Q: The target is L-2,4-diaminobutyric acid acetyltransferase from Actinomycetes: MNDPRTPLATLRTPRPADAPAVWRLVRDSDILDTNSLYYYHLWFRDFAATSVVAETDDGQVIGFVTAYIRPSRPDTLMAWQSAVDPAHRAPGLATRMMHELADRAAGLGATCVETTVNPGNRAVALMLRRFAHERGLDVHTEVLFTAEDFAGDEGHEAHPPEVLYRMTPAVPAPVPAASDSASASASDSASAPAPAVAAHAR

The starting nanobody, numbered sequentially along its chain, is: EVQLVESGGGVVQPGRSLRLSCAASGFTLSNYDMHWVRQAPGKGLEWIGNIDVEEFTKYNPSLKSLVTISRDDSTNTLYLQMNSLRAEDTAIYYCARFPIKASGSVYWGKGTLVTVSS

Backbone model:
């Protein structure tokens, strides 16, 4: 799976001792919401199995994804926050981490992957679509949280909307219960709307 | 109340182009994946394509070069452009909003009939 042009990085399960390094990556990013160091200590105690760090040969943490299996929807891995150290130019590292997590999630019974993206982040949107294609997943999107949902955070810059990307195994779309009222059936490409609604059905 | 109302159907000669509209009310159309689906007489539903929140489009491969989906956020309207129409394109055309949540509802338009005949 390694691109020969990518610096060597080993993907592994985080340990609680990784929390300061991950916390610093987030702090230094200037673009991610900062959480307390305590948050990462707990995350790596309780959600390590569904999270990943990327580490160089000399033990430097240069990337991470925090993720969890949704308690209310245990077929789904939620990839919550991620970063790669910009000083370690590592094309494809984010994608490698996502594949690692998808593999682990599948072993835990979670075949769906979710994450959120702020609108207009075309690079991430394209990366997620490539990831989904490589895994045989269909991409579904919806605005999960509007900017108004964050309006009570006074004294802070307005939080942009969060677009949910839900990536699900391709399944035939269910026909609407009354095909006189319709639900999508699908050709193979039409299985893209074949939601878990099965989901985009008609 | 969520409503989808298609328009622009009718009788059209083979080889012509046609643009269908789907006026959405009760929700902001650009916050959702929006789809076009058709049903030819005596056949099942056929997915045409979608436009997602970020305006990426995906199309049924058998129709990819013949159709274009777009939207106009200022009018809350979804469009389907169809080119080089053939008799087999005769169908009822529906726009739809599919749920992403397991408990969500599928919202369909009432459909608009397109008849391609000489």
């Amino acid at each position: 799976m390694n691109d020969p042009r990518t610096p060597l990085a080993t993907l592994r399960t985080p340990r609680p001792a990784d929390a300061p390094a991950v916390w610093r990556l987030v702090r230094d990013s200037d673009i991610l919401d900062t959480n307390s160091l305590y948050y990462y200590h707990l995350w790596f105690r309780d959600f390590a199995a569904t999270s990943v760090v990327a580490e160089t040969d000399d033990g430097q943490v240069i990337g991470f994804v925090t993720a969890y299996i949704r308690p209310s929807r245990p077929d789904t891995l939620m990839a919550w926050q991620s970063a790669v150290d910009p000083a370690h130019r590592a094309p494809g590292l984010a994608t490698r981490m996502m594949h690692e997590l998808a593999d682990r999630a599948a072993g835990l019974g979670a075949t769906c992957v979710e994450t959120t993206v702020n609108p207009g982040n075309r690079a991430v949107a394209l990366m997620l679509r490539r990831f989904a294609h490589e895994r045989g997943l269909d991409v579904h999107t919806e605005v999960l949280f509007t900017a108004e949902d964050f309006a009570g955070d006074e004294g802070h810059e307005a939080h942009p909307p969060e677009v949910l990307y839900r990536m699900t195994p391709a399944v035939p779309a269910p026909v609407p219960a009354a095909s006189d009222s319709a639900s999508a059936s699908a050709s193979d490409s039409a299985s893209a709307p074949a939601p878990a609604v099965a989901a985009h059905a008609r | 109340e969520v409503q989808l109302v298609e328009s622009g159907g009718g009788v059209v000669q083979p080889g012509r182009s046609l643009r269908l509209s789907c006026a959405a009310s009760g929700f902001t159309l650009s916050n959702y994946d929006m789809h076009w689906v058709r049903q030819a007489p005596g056949k099942g539903l056929e997915w045409i394509g979608n436009i997602d929140v970020e305006e990426f489009t995906k199309y049924n491969p058998s129709l990819k070069s013949l159709v274009t989906i777009s939207r106009d956020d200022s009018t809350n309207t979804l469009y389907l452009q169809m080119n080089s129409l053939r008799a087999e394109d005769t169908a009822i055309y529906y726009c739809a909003r599919f749920p992403i949540k397991a408990s969500g509802s599928v919202y369909w338009g009432k459909g608009t009939l397109v008849t391609v005949s000489s």

A: All structures and outcomes here are model predictions, and none has been checked by experiment.

Q: The first step makes D52→A in the binder's CDR2 and F98→H in CDR3. What do the old residues touch?

A: D52 forms a salt bridge with target R129 and rests on T141, while F98 grazes target A199 and H200. The variant scores far below the start, with no reliable pose. Losing the salt bridge may contribute, but the two effects cannot be separated.

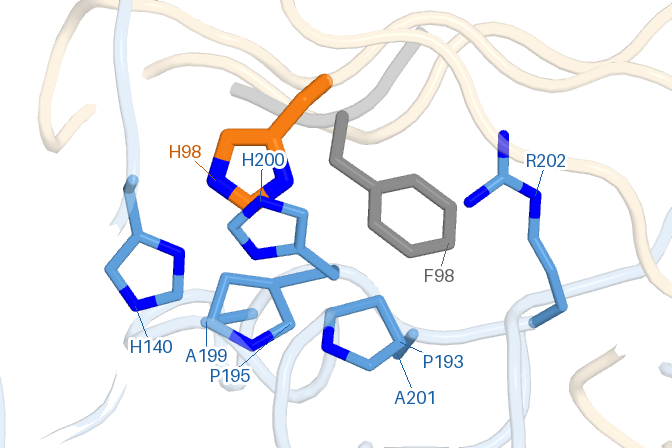
F98→H overlaid on the parent pose near target H140, A199 and H200, with the old side chain gray, the new one orange and target residues blue. The close-ups each come from a single predicted structure, whose polar contacts are dashed; the text goes by what most predictions agree on, which may be fewer bonds.

Q: What about N31→D in CDR1 with I100→L in CDR3?

A: N31 pairs backbones with target V143, and I100 lies against target strand residues H140, T141, E142, L164 and R166. The pair is computed to be strongly unfavorable, and its placement is uncertain. Added negative charge near target E142, or leucine's different branching, could be responsible.

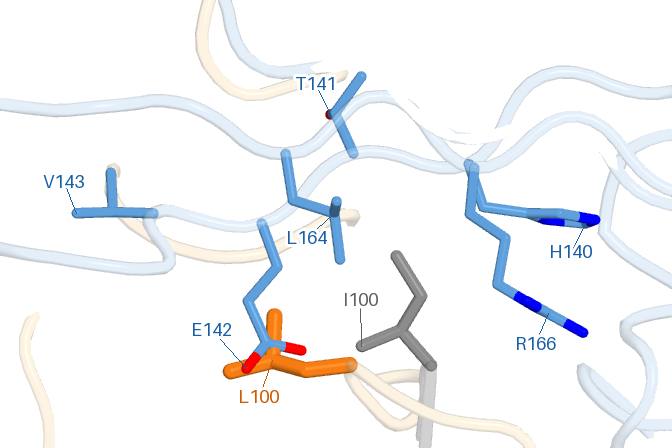
I100→L overlaid on the parent pose among target H140, E142, L164 and R166.

Q: And F56→M with F98→Y?

A: F56, in CDR2, covers target helix residues R122, A125, L126 and R129, whereas F98 has only glancing contacts. This scores far below the start. No dependable pose emerges, though flexible methionine might cover the helix less well than a flat ring.

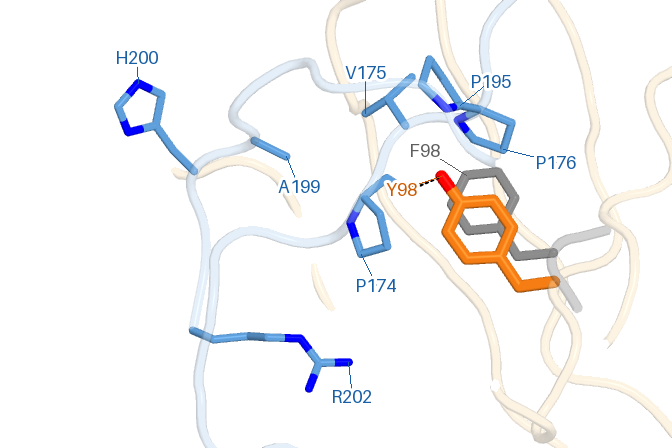
F98→Y near target P176, A199 and H200.

Q: How does D33→E fare alone?

A: D33, in CDR1, hydrogen-bonds to the backbone of target T141. The substitution is computed to be unfavorable, with no trustworthy pose. Charge is conserved, so the extra length presumably fits poorly in this background.

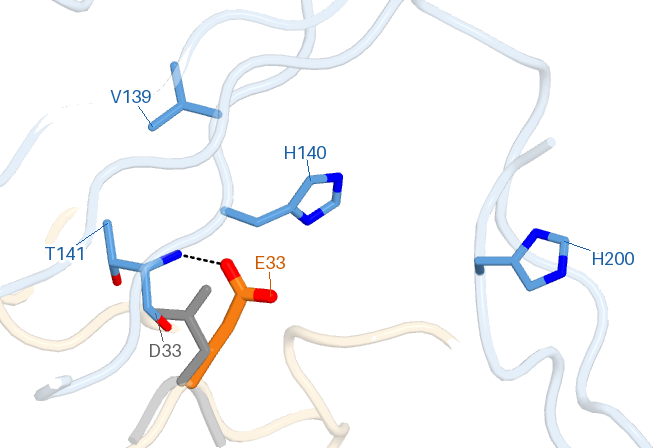
D33→E beside target V139, H140 and T141.

Q: What happens with Y32→R and E54→P?

A: Y32, in CDR1, leans on target E142. E54, in CDR2, hydrogen-bonds to the backbone of target G120 and, through its own backbone, to R122. The result scores far below the start and cannot be placed reliably. Proline may distort the loop, or the lost ring may matter.

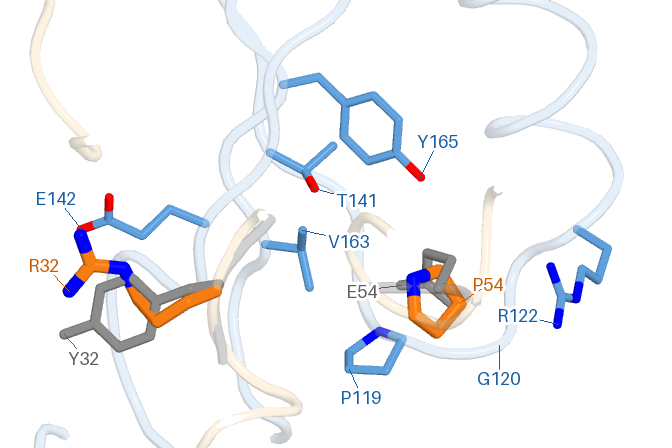
Y32→R and E54→P overlaid on the parent pose near target G120, R122 and E142.

Q: And V53→N with F98→D?

A: V53, in CDR2, nestles against target T141, E142 and V163, with a backbone hydrogen bond to T141; F98 is peripheral. The combination is computed to be strongly unfavorable. Its pose is unresolved, but making two hydrophobic side chains polar plausibly costs packing.

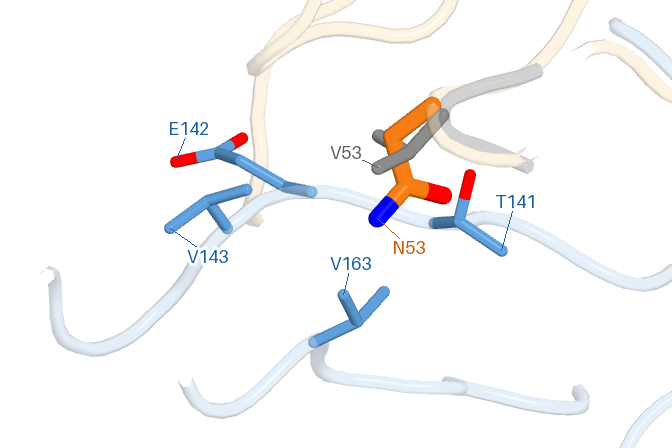
V53→N overlaid on the parent pose beside target T141, E142 and V163.

Q: What does S105→L do in CDR3?

A: S105 has no stable target contact. The variant scores below the start, which remains the parent sequence. There is no reliable pose to explain why.

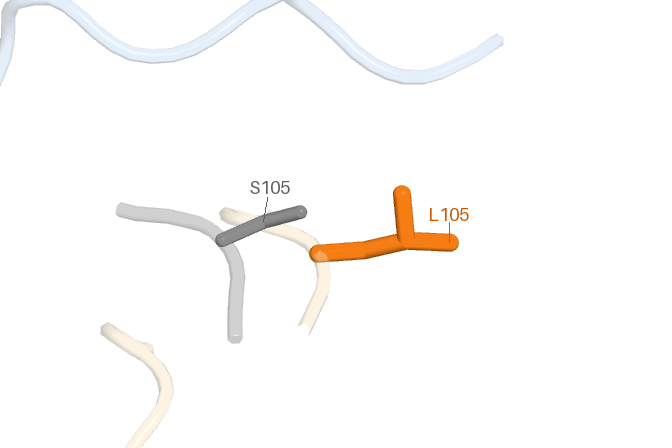
S105→L, with no target residue near enough to draw.

Q: How about D33→T with P99→D?

A: D33 bonds to the backbone of target T141, while P99, in CDR3, has no consistent partner. This scores above the start and becomes the parent sequence. In a shifted pose, T33 keeps those bonds and adds one to the T141 side chain. The binder's I100 backbone bonds to target E142, and its K101 contacts target E142 and the V143 backbone. These gains may outweigh placing D99 near the like-charged E142, though neither substitution can be credited alone.

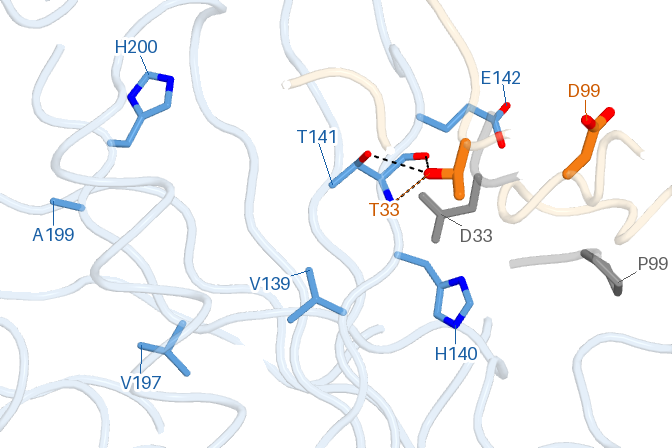
D33→T and P99→D near target H140, T141 and E142.

Q: What does S105→L do on this parent sequence?

A: The serine still lacks a steady contact. Here the substitution is computed to be favorable and is kept. L105 only brushes target D188, but the pose moves and binder F98 settles on target H140. Binder T33 loses its backbone pairing with target T141, K58 its salt bridge to target D138, and K101 its packing on target E142. Given the earlier result, the benefit seems indirect and dependent on background.

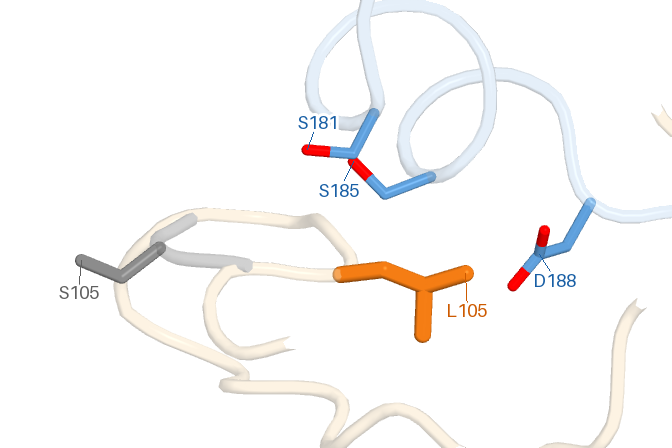
S105→L near target S181, S185 and D188, with the old binder overlaid on the new pose.

Q: And F98→I with L105→T?

A: F98 rests on target H140, and L105 skims target D188. The pair scores below the parent sequence. I98 meets target P174 instead, and T105 grazes target S183. Binder K101 gains a salt bridge to target E142, which perhaps cannot offset losing the ring against H140.

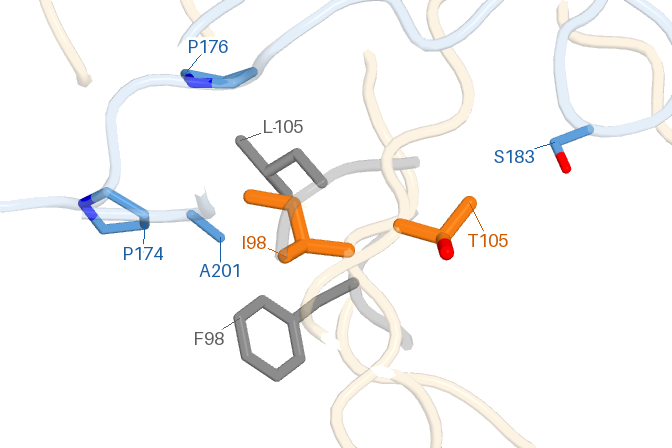
F98→I and L105→T near target P174 and S183, with the old binder overlaid on the new pose.

Q: What about D52→Q with F98→W?

A: D52 pairs with target R129 and touches T141, while F98 lies on target H140. This step scores above the parent sequence and replaces it. Q52 hydrogen-bonds to R129, suggesting that a neutral polar partner suffices, and the larger W98 spans target H140 and R166. Binder T33 regains its backbone pairing, and V53 and E54 reach target V143 and P119 respectively, though binder F56 and I100 lose some packing. Either substitution could drive the gain.

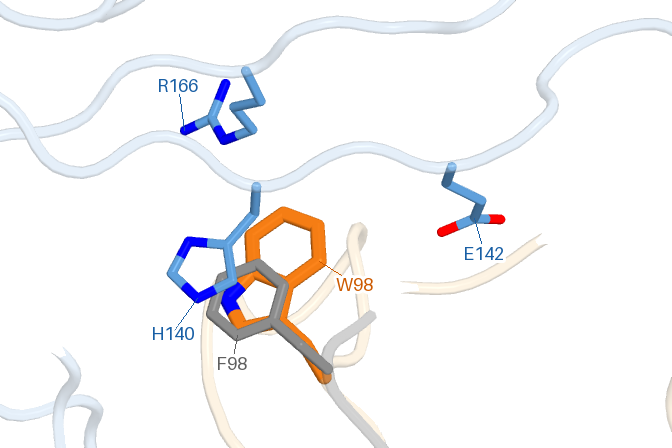
F98→W near target H140, E142 and R166, with the old binder overlaid on the new pose.

Q: How do T33→E and W98→F fare together?

A: T33 bonds to target T141 and touches H140; W98 covers target H140 and R166. The pair is computed to be favorable and is carried forward. E33 hydrogen-bonds to H140 and the T141 backbone, F98 stays on H140, and binder Q52 adds bonds to target T141 and the V139 backbone. Binder K101 and S103 lose bonds to target R73 and R166 respectively. Since glutamate is unfavorable in the starting design, its reach probably suits only these altered surroundings.

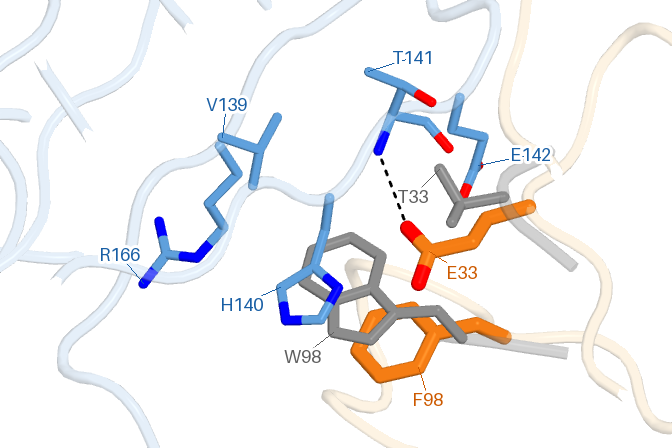
T33→E and W98→F beside target H140, T141 and R166.

Q: And E33→L with L105→Y?

A: E33 bonds to target H140 and T141, while L105 now has no steady contact. This scores far below the parent sequence. L33 still touches H140 but loses the hydrogen bonds, and Y105 finds no stable partner. Binder Q52 also lets go of target R129, and F98 of H140. The lost polar contacts are a likely cause, although tyrosine may contribute.

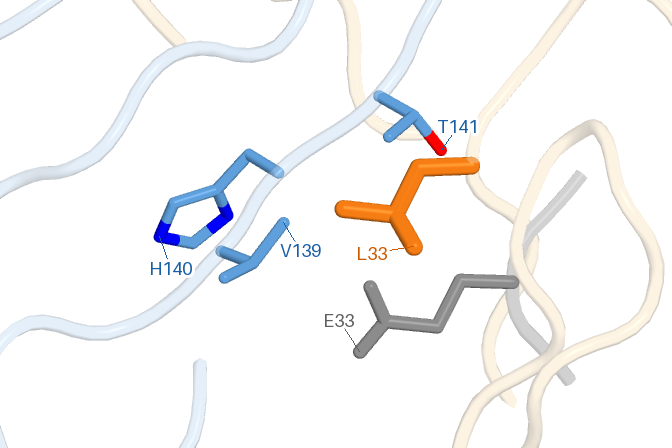
E33→L beside target V139, H140 and T141.

Q: What does Y32→D do alone?

A: Y32 lies against target E142. The substitution is computed to be strongly unfavorable. The binder adopts a different pose with D32 near E142, so it probably trades useful packing for charge repulsion.

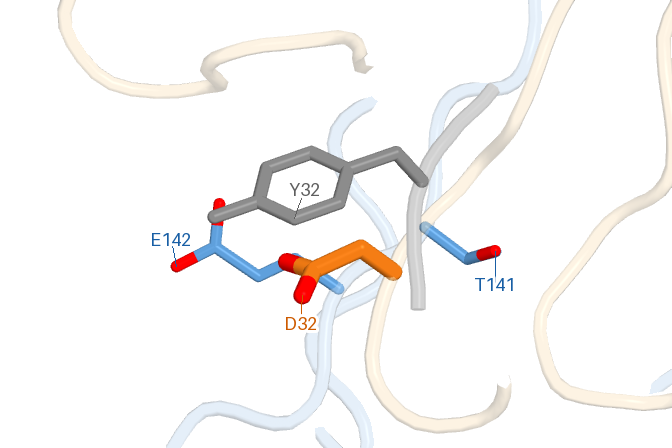
Y32→D near target T141 and E142.

Q: What about N31→Y with I100→N?

A: N31 pairs with target V143, and I100 covers the target patch from H140 to E142, plus L164 and R166. The variant scores about level with the parent sequence, which is retained. Y31 keeps the backbone pairing and reaches target T146. N100 hydrogen-bonds to target E142 and R73 while still touching L164 and R166, so new contacts may compensate for reduced packing.

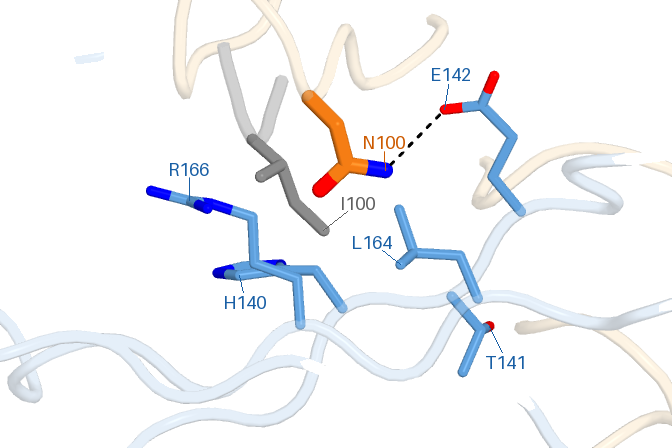
I100→N among target H140, E142, L164 and R166.

Q: And D99→T?

A: D99 sits close to another acid, target E142. The substitution is computed to be unfavorable. T99 hardly reaches E142, and binder V53 slips off target V143. Charge alone does not explain this; aspartate may support a useful loop shape.

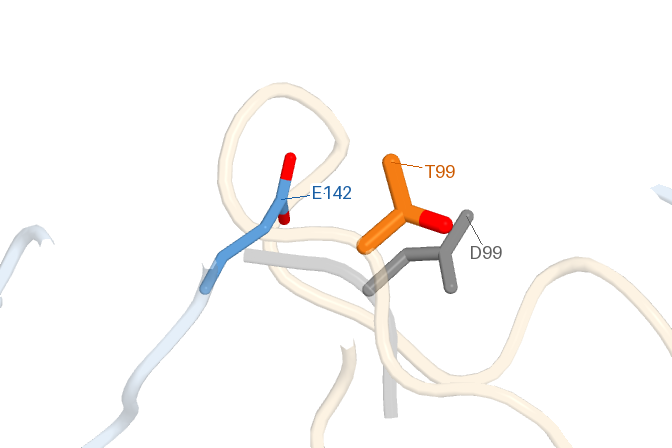
D99→T beside target E142.

Q: How about E33→S with V53→T?

A: E33 bonds to target H140 and T141, and V53 fits against target T141, E142, V143 and V163. This scores below the parent sequence. S33 loses H140, while T53 gains a bond to T141 but loses V143. Binder Q52 also drops its bonds to target V139 and T141. Serine may be too short, or threonine too polar.

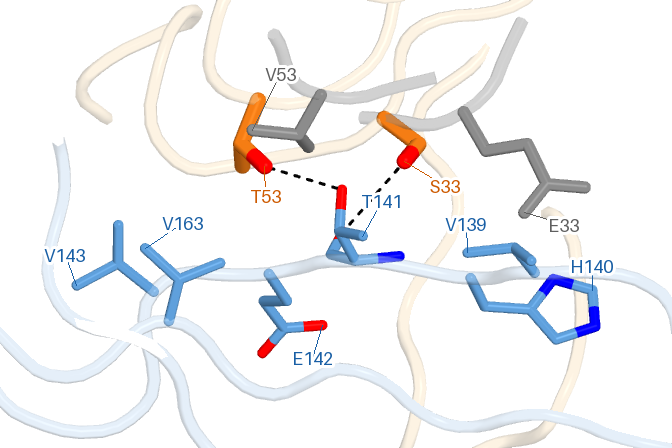
E33→S and V53→T near target H140, T141, V143 and V163.

Q: What does N31→R do?

A: N31 touches target V143 and pairs with its backbone. The substitution is computed to be roughly neutral and is not kept. R31 preserves both contacts, probably because backbone pairing depends little on the side chain.

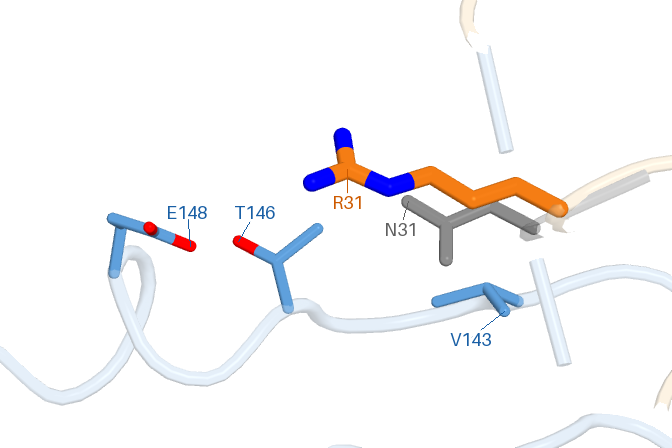
N31→R near target V143, T146 and E148.

Q: Which design comes out best overall?

A: The parent sequence formed by T33→E and W98→F, which scores far above the start and has a confidently predicted interface. Its net substitutions are D33→E, D52→Q, P99→D and S105→L: EVQLVESGGGVVQPGRSLRLSCAASGFTLSNYEMHWVRQAPGKGLEWIGNIQVEEFTKYNPSLKSLVTISRDDSTNTLYLQMNSLRAEDTAIYYCARFDIKASGLVYWGKGTLVTVSS

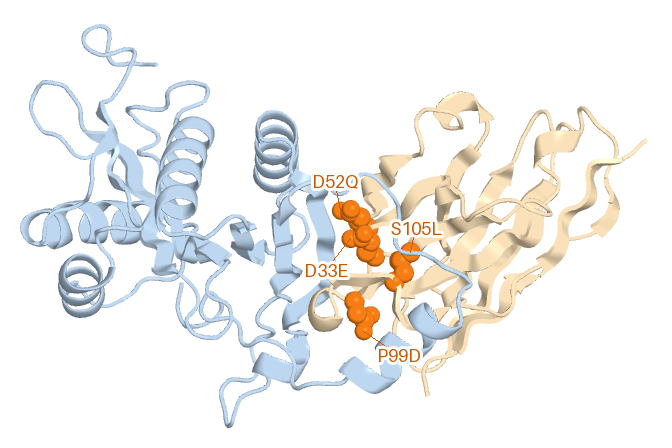
The whole final complex, with the target pale blue, the binder pale orange and side chains that differ from the start as orange spheres.

Q: What does this target want from a binder?

A: The predictions favor hydrogen bonds along the target strand from V139 to V143, surrounded by close packing. On the binder, that means a polar residue at 33 able to reach target H140, glutamine at 52 linking that strand to target R129, and a small hydrophobic valine at 53. They favor aromatic rings at 32 against target E142, at 56 on the target helix and at 98 on target H140, although the evidence for 56 and 98 comes from paired substitutions. Binder I100 spans the strands, with asparagine tolerated alongside Y31, and position 31 appears to work mainly through its backbone.

The predictions disfavor an acid at 32, and variants carrying leucine or serine at 33, a polar residue at 53 or proline at 54. They also prefer binder D99 and L105 in the later backgrounds for reasons the direct contacts leave unclear, so a substitution is best judged in the sequence that will carry it.